# Substitutions in a minibinder against a bacterial STAS/SEC14 domain-containing protein

The target was a bacterial STAS/SEC14 domain-containing protein.

Target sequence: MSVIRVEAQLTPGQLLEAVAQLPRSELKRFAEKVLALVPRQDRGRLSRTESSLLKKINQGVPEDLQARFDALVAKRQIGDLAAAEHDELLSLTEQLEALDAKRVGYLAELARYRRTSLPDLMTELGIKQPPYA

Starting minibinder (73 residues): MILIIILAMILSAIRKLKRSLLELMWSAIQNSDDDDDEAYDIIEIAKSLFNQAMELQKKIQKKYDKEIKKAKQ

Computed backbone of the complex, before any changes:
Amino acid sequence: MSVIRVEAQLTPGQLLEAVAQLPRSELKRFAEKVLALVPRQDRGRLSRTESSLLKKINQGVPEDLQARFDALVAKRQIGDLAAAEHDELLSLTEQLEALDAKRVGYLAELARYRRTSLPDLMTELGIKQPPYA
Amino acid sequence: MILIIILAMILSAIRKLKRSLLELMWSAIQNSDDDDDEAYDIIEIAKSLFNQAMELQKKIQKKYDKEIKKAKQ
Repeated sequence: MSVIRVEAQLTPGQLLEAVAQLPRSELKRFAEKVLALVPRQDRGRLSRTESSLLKKINQGVPEDLQARFDALVAKRQIGDLAAAEHDELLSLTEQLEALDAKRVGYLAELARYRRTSLPDLMTELGIKQPPYA
Repeated sequence: MILIIILAMILSAIRKLKRSLLELMWSAIQNSDDDDDEAYDIIEIAKSLFNQAMELQKKIQKKYDKEIKKAKQ
């Protein structure tokens, strides 16, 4: 978007009137940018709700569950997967999918709470859709 | 024998449905923009359906296991 420079003296009221003429989506985006300019004493602090959601999102997959899944996938790749292990891999896959569905829900809640887009939140937190077997 | 096969087919279909719903949730995340309130509705509905499919799967699995045990004595 190009910037047109206008040399004029504006009162805060005149600026607000001009900004109010923006389309709703642009006004919302502008308001968010203006709020970001205001010093926030709680910027490094999290609400109880935000802290709870971040804890749930950051718990991720239990380490032993992930390790067992990875081991069975490796065995499958070399053709060493027994029939009982195939059943176990299916069960682990379903457990991972259920955890992922919960995590997506928490991400959506956090995005709404912070009033940020889901893609931006995903990038901020370094989260990607996990691969499945 | 025929019942066991039908239950297995139902379980397979439920697993495929769960996977598709999860993929739909991720697609809604990846394709949303700042003003896409519909993406949040899609995620919420897909999550509800995923949970219902999980509950149905549990019931069908219980019946399948009972029929397998009955066939083996």

All structures and outcomes described here were computed rather than measured, and real binding may differ.

## S32L

S32L produced weaker predicted binding than the starting design, which served as the template for comparison. In helix 1 of the binder, S32 had only grazed target L118 and P119. With leucine there, the complex could not be modelled reliably. Leucine would seem to suit those nonpolar neighbours, but there may have been too little room for it.

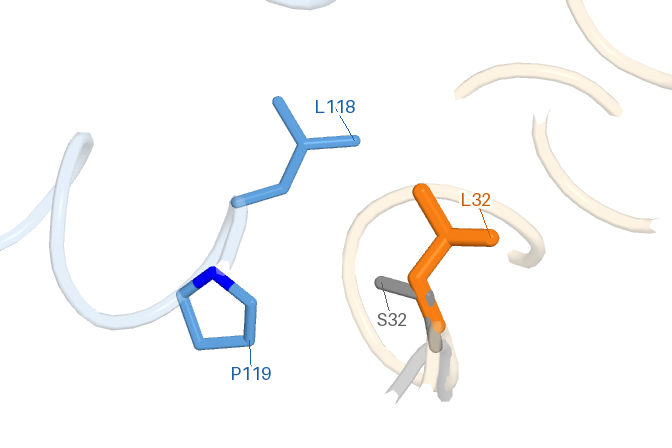
S32L beside target L118 and P119, with the old side chain in gray, the new one in orange and target residues in blue. Only one of the repeated predictions is pictured each time, with dashes for its possible hydrogen bonds; the text goes by what most predictions agree on, which may be fewer bonds.

## D35E

The D35E variant was expected to bind about as well as the template. D35, in the loop between the binder's helices, had rested against target S25, whereas the longer glutamate made no lasting contact with the target. The S25 contact therefore seemed dispensable. The template stayed as it was.

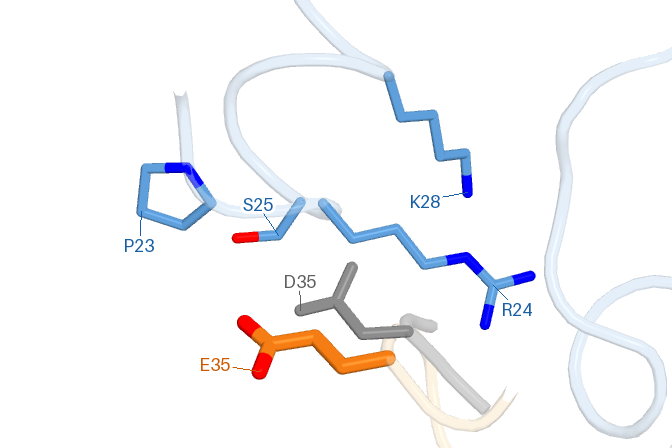
D35E near target P23, R24, S25 and K28.

## L22R

With L22R installed, the design was predicted to be an inferior binder. L22, in helix 1, had nestled among target E97, D100, A101 and Y132, and the arginine variant had no dependable bound arrangement. Although two of those neighbours were acidic, the site probably needed nonpolar contact with their carbon portions more than it needed an opposite charge.

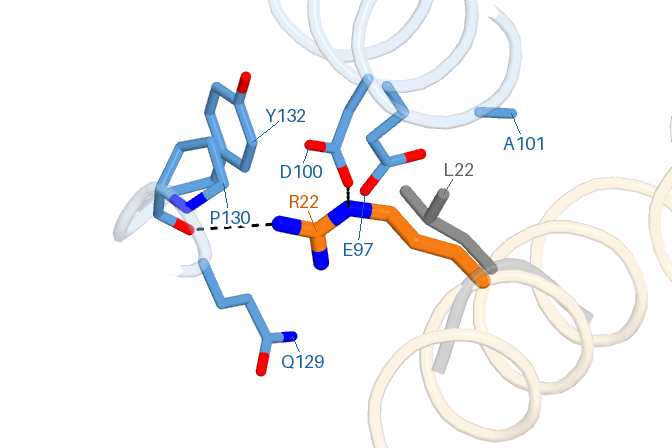
L22R with target E97, D100, A101 and Y132.

## F50M

With F50M in place, the binder underperformed the template in the prediction. The ring of F50, in helix 2, had covered target E97, A98 and A101. Methionine left the binder's placement uncertain. Alanines leave a shallow, nonpolar patch on a helix, which a broad ring may cover better than a thin, flexible chain.

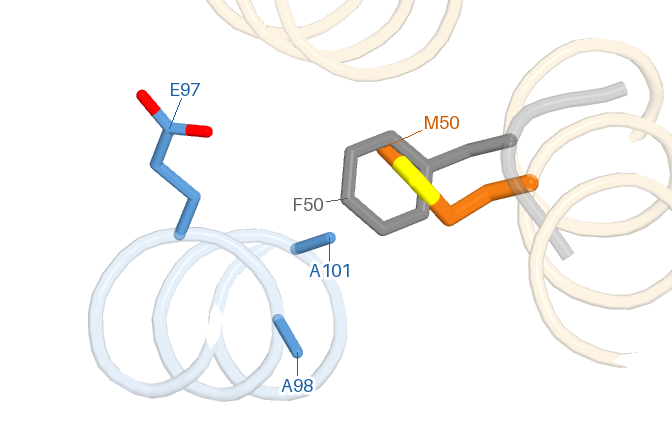
F50M facing target E97, A98 and A101.

## D36Q

Judged against the template, D36Q conferred improved predicted binding. D36, at the start of binder helix 2, had made no consistent contact with the target. Glutamine hydrogen-bonded to the backbone of target T116 and L118 and lay against S117. An unfavorable approach between binder D34 and target D120 also disappeared.

Glutamine reaches farther than aspartate and can both donate and accept hydrogen bonds, which suits the exposed backbone of a loop. Removing a negative charge from an acidic stretch of the binder may have helped too. This variant became the template.

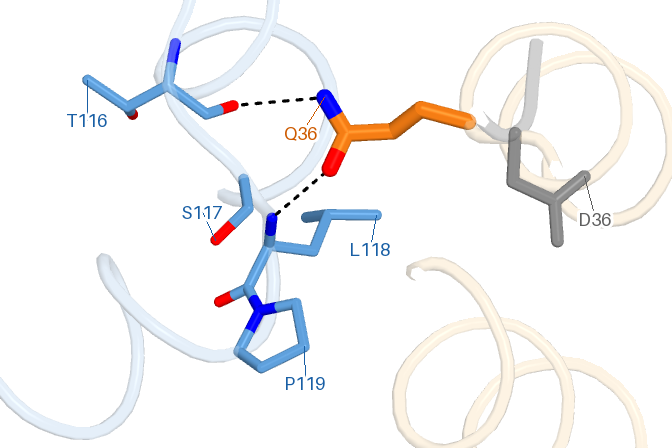
D36Q alongside target T116, S117, L118 and P119.

## I29K

For I29K, the prediction was poorer binding than the D36Q template. I29, in helix 1, had sat against target V104 and L118, while lysine touched P119 instead. Binder W26 lost its contact with target K128, Q36 its hydrogen bond to the L118 backbone, and Y40 its contact with L118.

A new salt bridge between binder D37 and target R112 did not make up the difference. Placing a charge at this hydrophobic patch apparently unsettled the surrounding interface.

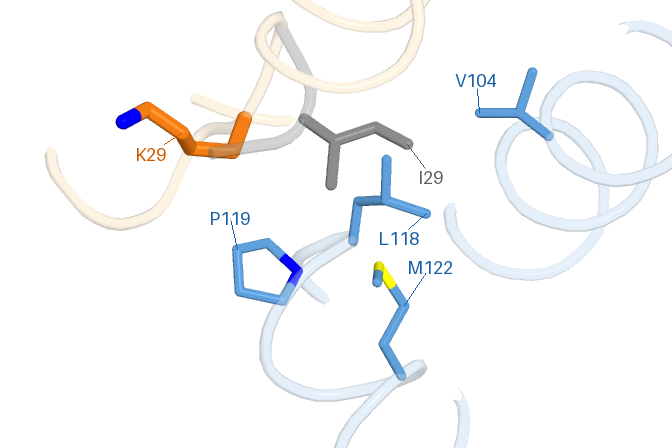
I29K among target V104, L118, P119 and M122.

## R19V

R19V produced much weaker predicted binding. From helix 1, R19 had formed a salt bridge with target E97 and leaned against both E97 and Y132. No trustworthy complex emerged with valine. Short and uncharged, it could supply neither the reach nor the charge pairing of arginine, which likely accounted for the loss.

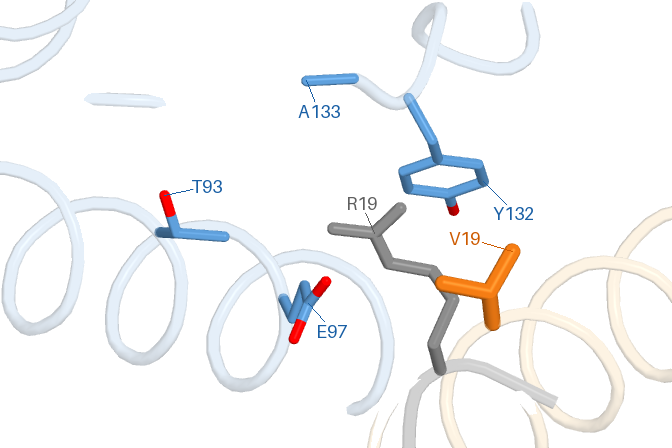
R19V with target T93, E97, Y132 and A133.

## L49K

The L49K variant was expected to bind about as tightly as the template. Neither leucine nor lysine at this helix 2 position engaged the target in any sustained way. The site lay outside the interface, which probably explained why a large chemical change mattered so little. The substitution was not carried forward.

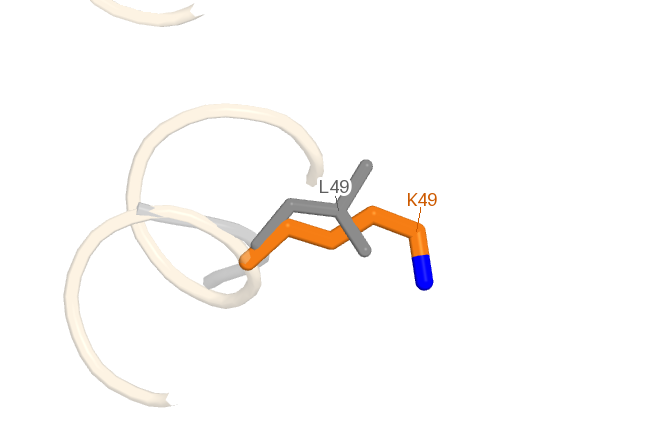
L49K, with no target residue close enough to be drawn.

## F50A

With F50A installed, the design was predicted to be a far inferior binder. Alanine removed the ring that had lain across target E97, A98 and A101, and the binding arrangement became unreliable. The drop exceeded that of F50M, consistent with a need for nonpolar surface that methionine partly supplied and alanine could not.

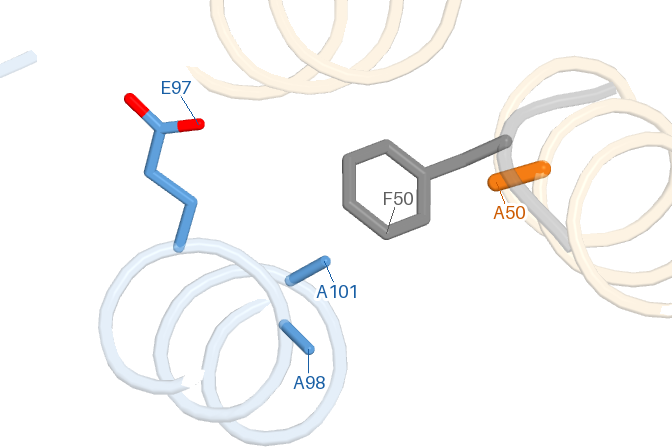
F50A opposite target E97, A98 and A101.

## L22F

With L22F in place, the binder fell far short of the template in the prediction. Leucine had fitted among target E97, D100, A101 and Y132, but the phenylalanine variant could not be positioned with any certainty. Hydrophobicity alone was evidently insufficient. Together with L22R, this suggested a confined site that suited neither a rigid ring nor a long, charged chain.

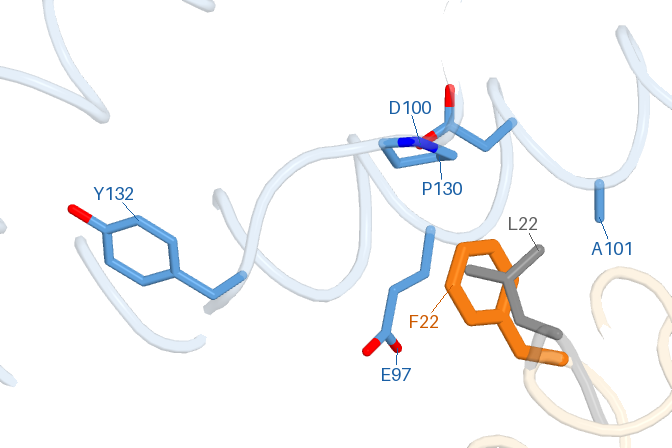
L22F amid target E97, D100, A101, P130 and Y132.

## K18P

Relative to the template, K18P sharply diminished predicted binding. K18, in helix 1, had only brushed target E94, and the proline variant yielded no credible complex. That light contact did not readily explain so large a drop. Proline cannot donate a backbone hydrogen bond and may have distorted the helix, but the substitution also removed a positive charge near an acidic surface.

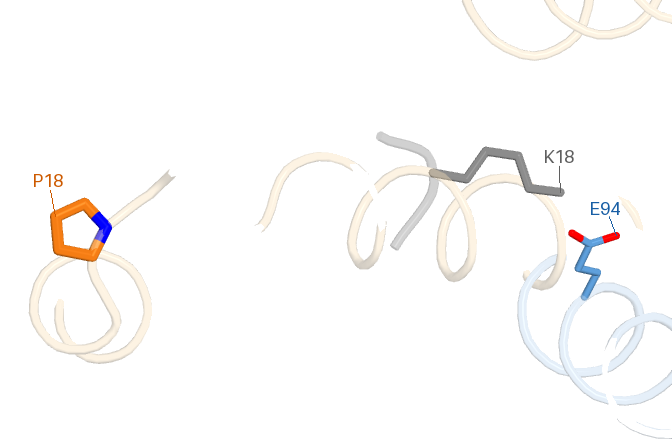
K18P near target E94, with the variant laid onto the template's pose.

## K18L

For K18L, the prediction was much poorer binding. The marginal contact between binder K18 and target E94 again gave way to an ill-defined complex. Leucine is comfortable in helices, so helix breaking could not explain both results at this position. The shared loss of positive charge near E94 was a plausible cause, although the contacts alone did not establish it.

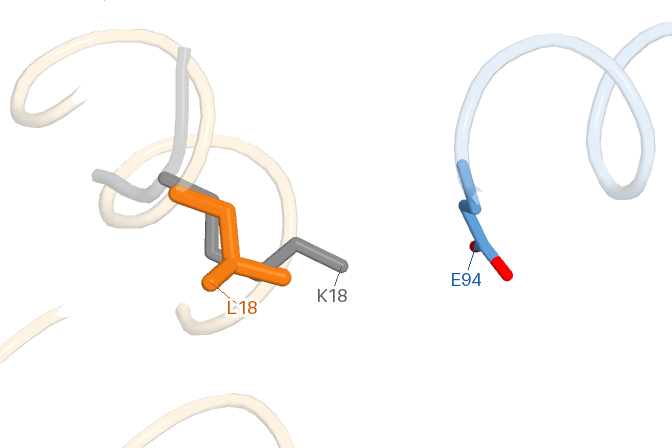
K18L next to target E94.

## S32D

S32D produced weaker predicted binding. Where serine had skimmed target L118 and P119, aspartate pressed against P119, and binder I29 gained contact with target M122. However, binder Q36 lost its hydrogen bonds to the backbone of T116 and L118, and binder Y40 came away from target A108.

Leucine and aspartate differ greatly in chemistry, but both are larger than serine. Their shared outcome suggested that this position needed to stay small.

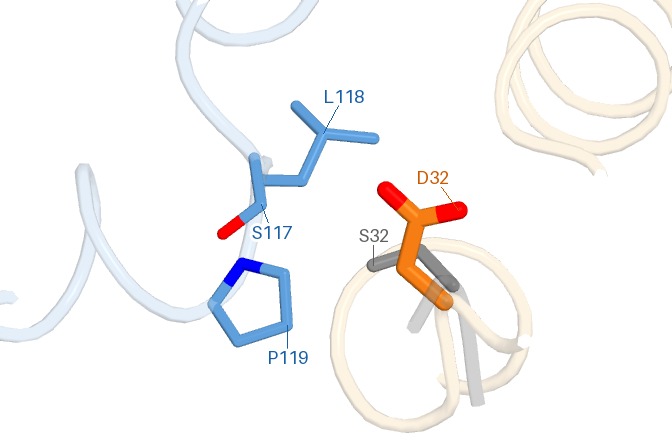
S32D beside target S117, L118 and P119.

## R19E

The R19E variant was expected to bind far less tightly than the template. Binder R19 had paired with target E97 and touched Y132, whereas glutamate put a like charge at that site, and no convincing bound structure resulted. Since neutral valine had also fared very poorly, losing the arginine seemed sufficient to explain the drop, with or without added repulsion.

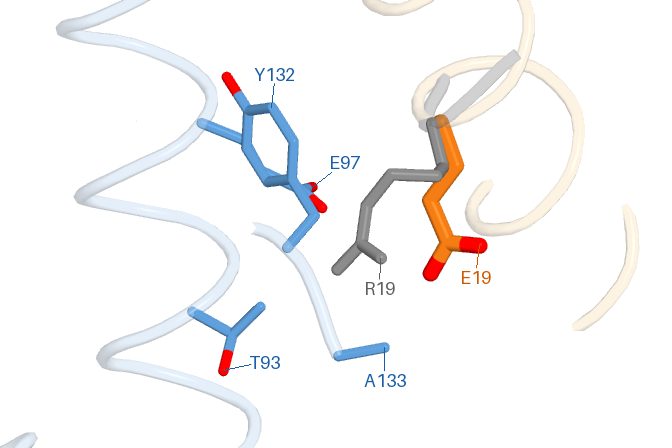
R19E facing target T93, E97, Y132 and A133.

## W26G

With W26G installed, the design was predicted to be a much poorer binder. W26, in helix 1, had hydrogen-bonded to target D100 while lying among D100, V104, M122, K128, Q129 and P130. With glycine, the model found no secure placement for the binder.

Tryptophan combines a broad nonpolar face with a ring NH, a good match for this mixed site. Glycine removed both and may also have loosened the helix.

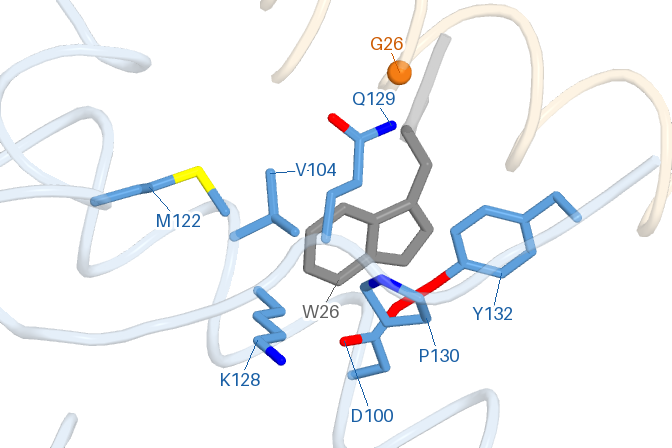
W26G with target D100, V104, M122, K128, Q129 and P130.

## K47L

With K47L in place, the binder was predicted to outbind the template. K47, in helix 2, had made only glancing contact with target A101 and G105, while leucine settled against A101. A nonpolar side chain plausibly suited this stretch of small, uncharged residues better than lysine.

The gain came even though binder Q36 lost its hydrogen bonds to the backbone of target T116 and L118, and binder Y40 lost contact with A108. This variant, carrying D36Q and K47L, became the template.

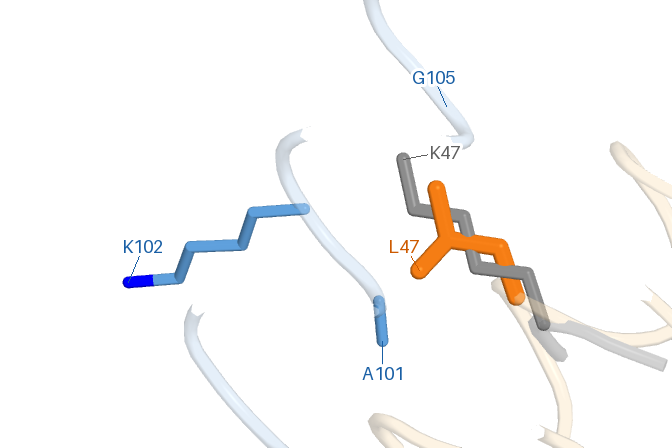
K47L opposite target A101, K102 and G105.

## L22Q

Judged against the new template, L22Q greatly diminished predicted binding. Leucine's contacts with target E97, D100, A101 and Y132 gave way to a complex too uncertain to interpret. Glutamine is close to leucine in size but polar. Taken with the arginine and phenylalanine variants, it suggested that the site required both nonpolar character and a compact shape.

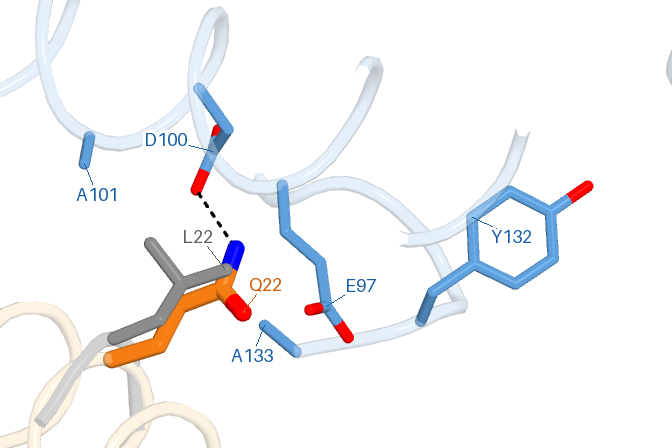
L22Q among target E97, D100, A101, Y132 and A133.

## Q57I

For Q57I, the prediction was far weaker binding. Q57, in helix 2, had hydrogen-bonded to target E94, and the isoleucine variant could not be placed dependably. Isoleucine has no side-chain donor to offer a carboxylate. Its branching close to the backbone may also have fitted the helix less well, so the lost bond was not necessarily the whole cause.

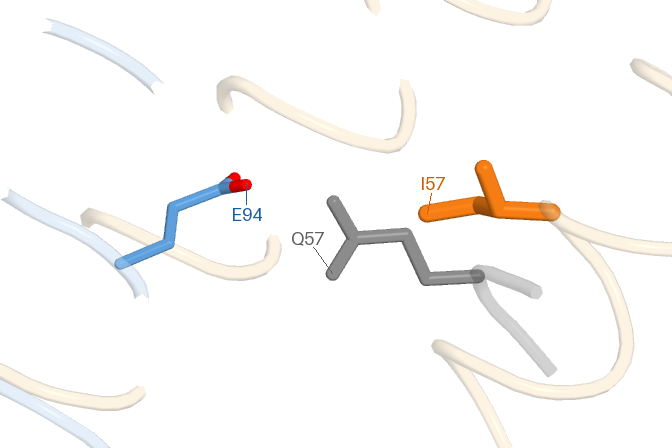
Q57I near target E94, with the variant laid onto the template's pose.

## Y40L

Y40L produced much tighter predicted binding. Y40, in helix 2, had lain against target A111, R112 and L118 and hydrogen-bonded to the backbone of T116. Leucine kept the R112 and L118 contacts, touched A108 in place of A111, and made a hydrogen bond to R112 through its own backbone.

Nearby, binder S32 now rested on target L118, and binder Q36 regained its hydrogen bonds to the backbone of T116 and L118. The smaller side chain probably let this end of the binder seat more snugly, freeing the target loop for Q36. The substitution was kept.

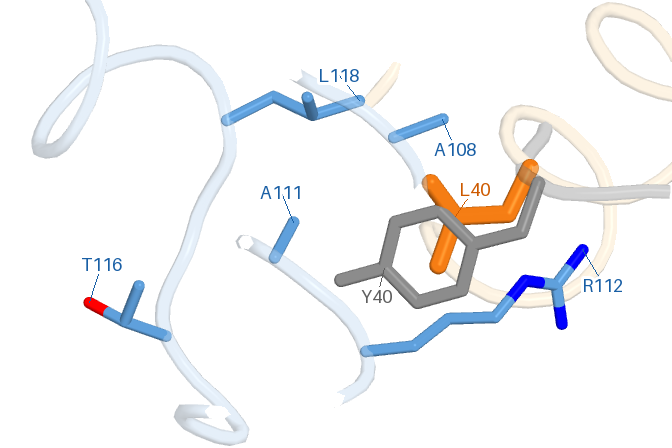
Y40L with target A108, A111, R112, T116 and L118.

## The final design

The best design overall combined D36Q, K47L and Y40L. It was predicted to bind far better than the starting design, with a confidently modelled interface.

Final sequence: MILIIILAMILSAIRKLKRSLLELMWSAIQNSDDDQDEALDIIEIALSLFNQAMELQKKIQKKYDKEIKKAKQ

In this complex, binder K18 formed a salt bridge with target E94, in keeping with the earlier inference about its charge. Binder D41 and E44 paired with target R112, Q30 hydrogen-bonded to target Q129, and I43 touched target V104. No variant tested these last four binder positions.

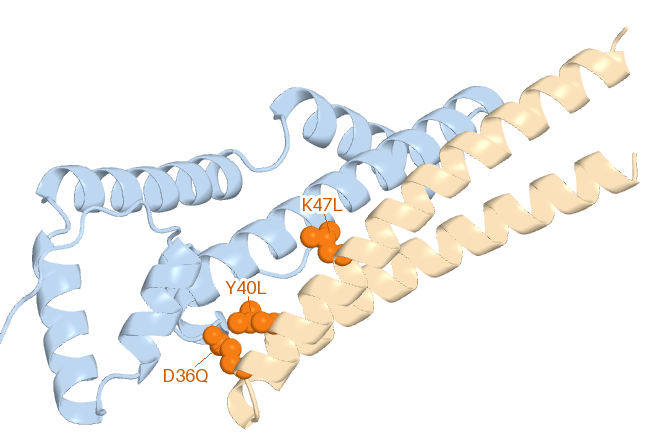
The whole final complex, with the target in pale blue, the binder in pale orange and the side chains changed from the start as orange spheres.

## What the predictions favored for this target

At the target's acidic E94 and E97, the predictions favored positive charges and hydrogen-bond donors: binder K18, R19 and Q57. Every replacement tried at these positions caused a large predicted loss. Binder R15 also paired with E94 but was never varied.

Along the target surface from A98 through A101 and V104 to L118, they favored nonpolar side chains of the appropriate shape. That meant leucine at binder positions 22 and 47, isoleucine at 29, the broad ring of F50, and W26 with its hydrogen bond to target D100. Bulk helped only where it fitted: the rings at 26 and 50 outperformed smaller replacements, while leucine outperformed aromatic residues at 22 and 40.

Around target T116 to P119, they favored a small serine at binder position 32, a neutral glutamine at 36 to reach the backbone, and leucine at 40 against A108, R112 and L118. Binder positions 35 and 49 tolerated the one change tried at each.

The changes to avoid, according to these predictions, were polar or charged groups at the hydrophobic contacts, extra bulk at binder positions 22 and 32, smaller side chains at 26 and 50, and removal of the partners of target E94 and E97.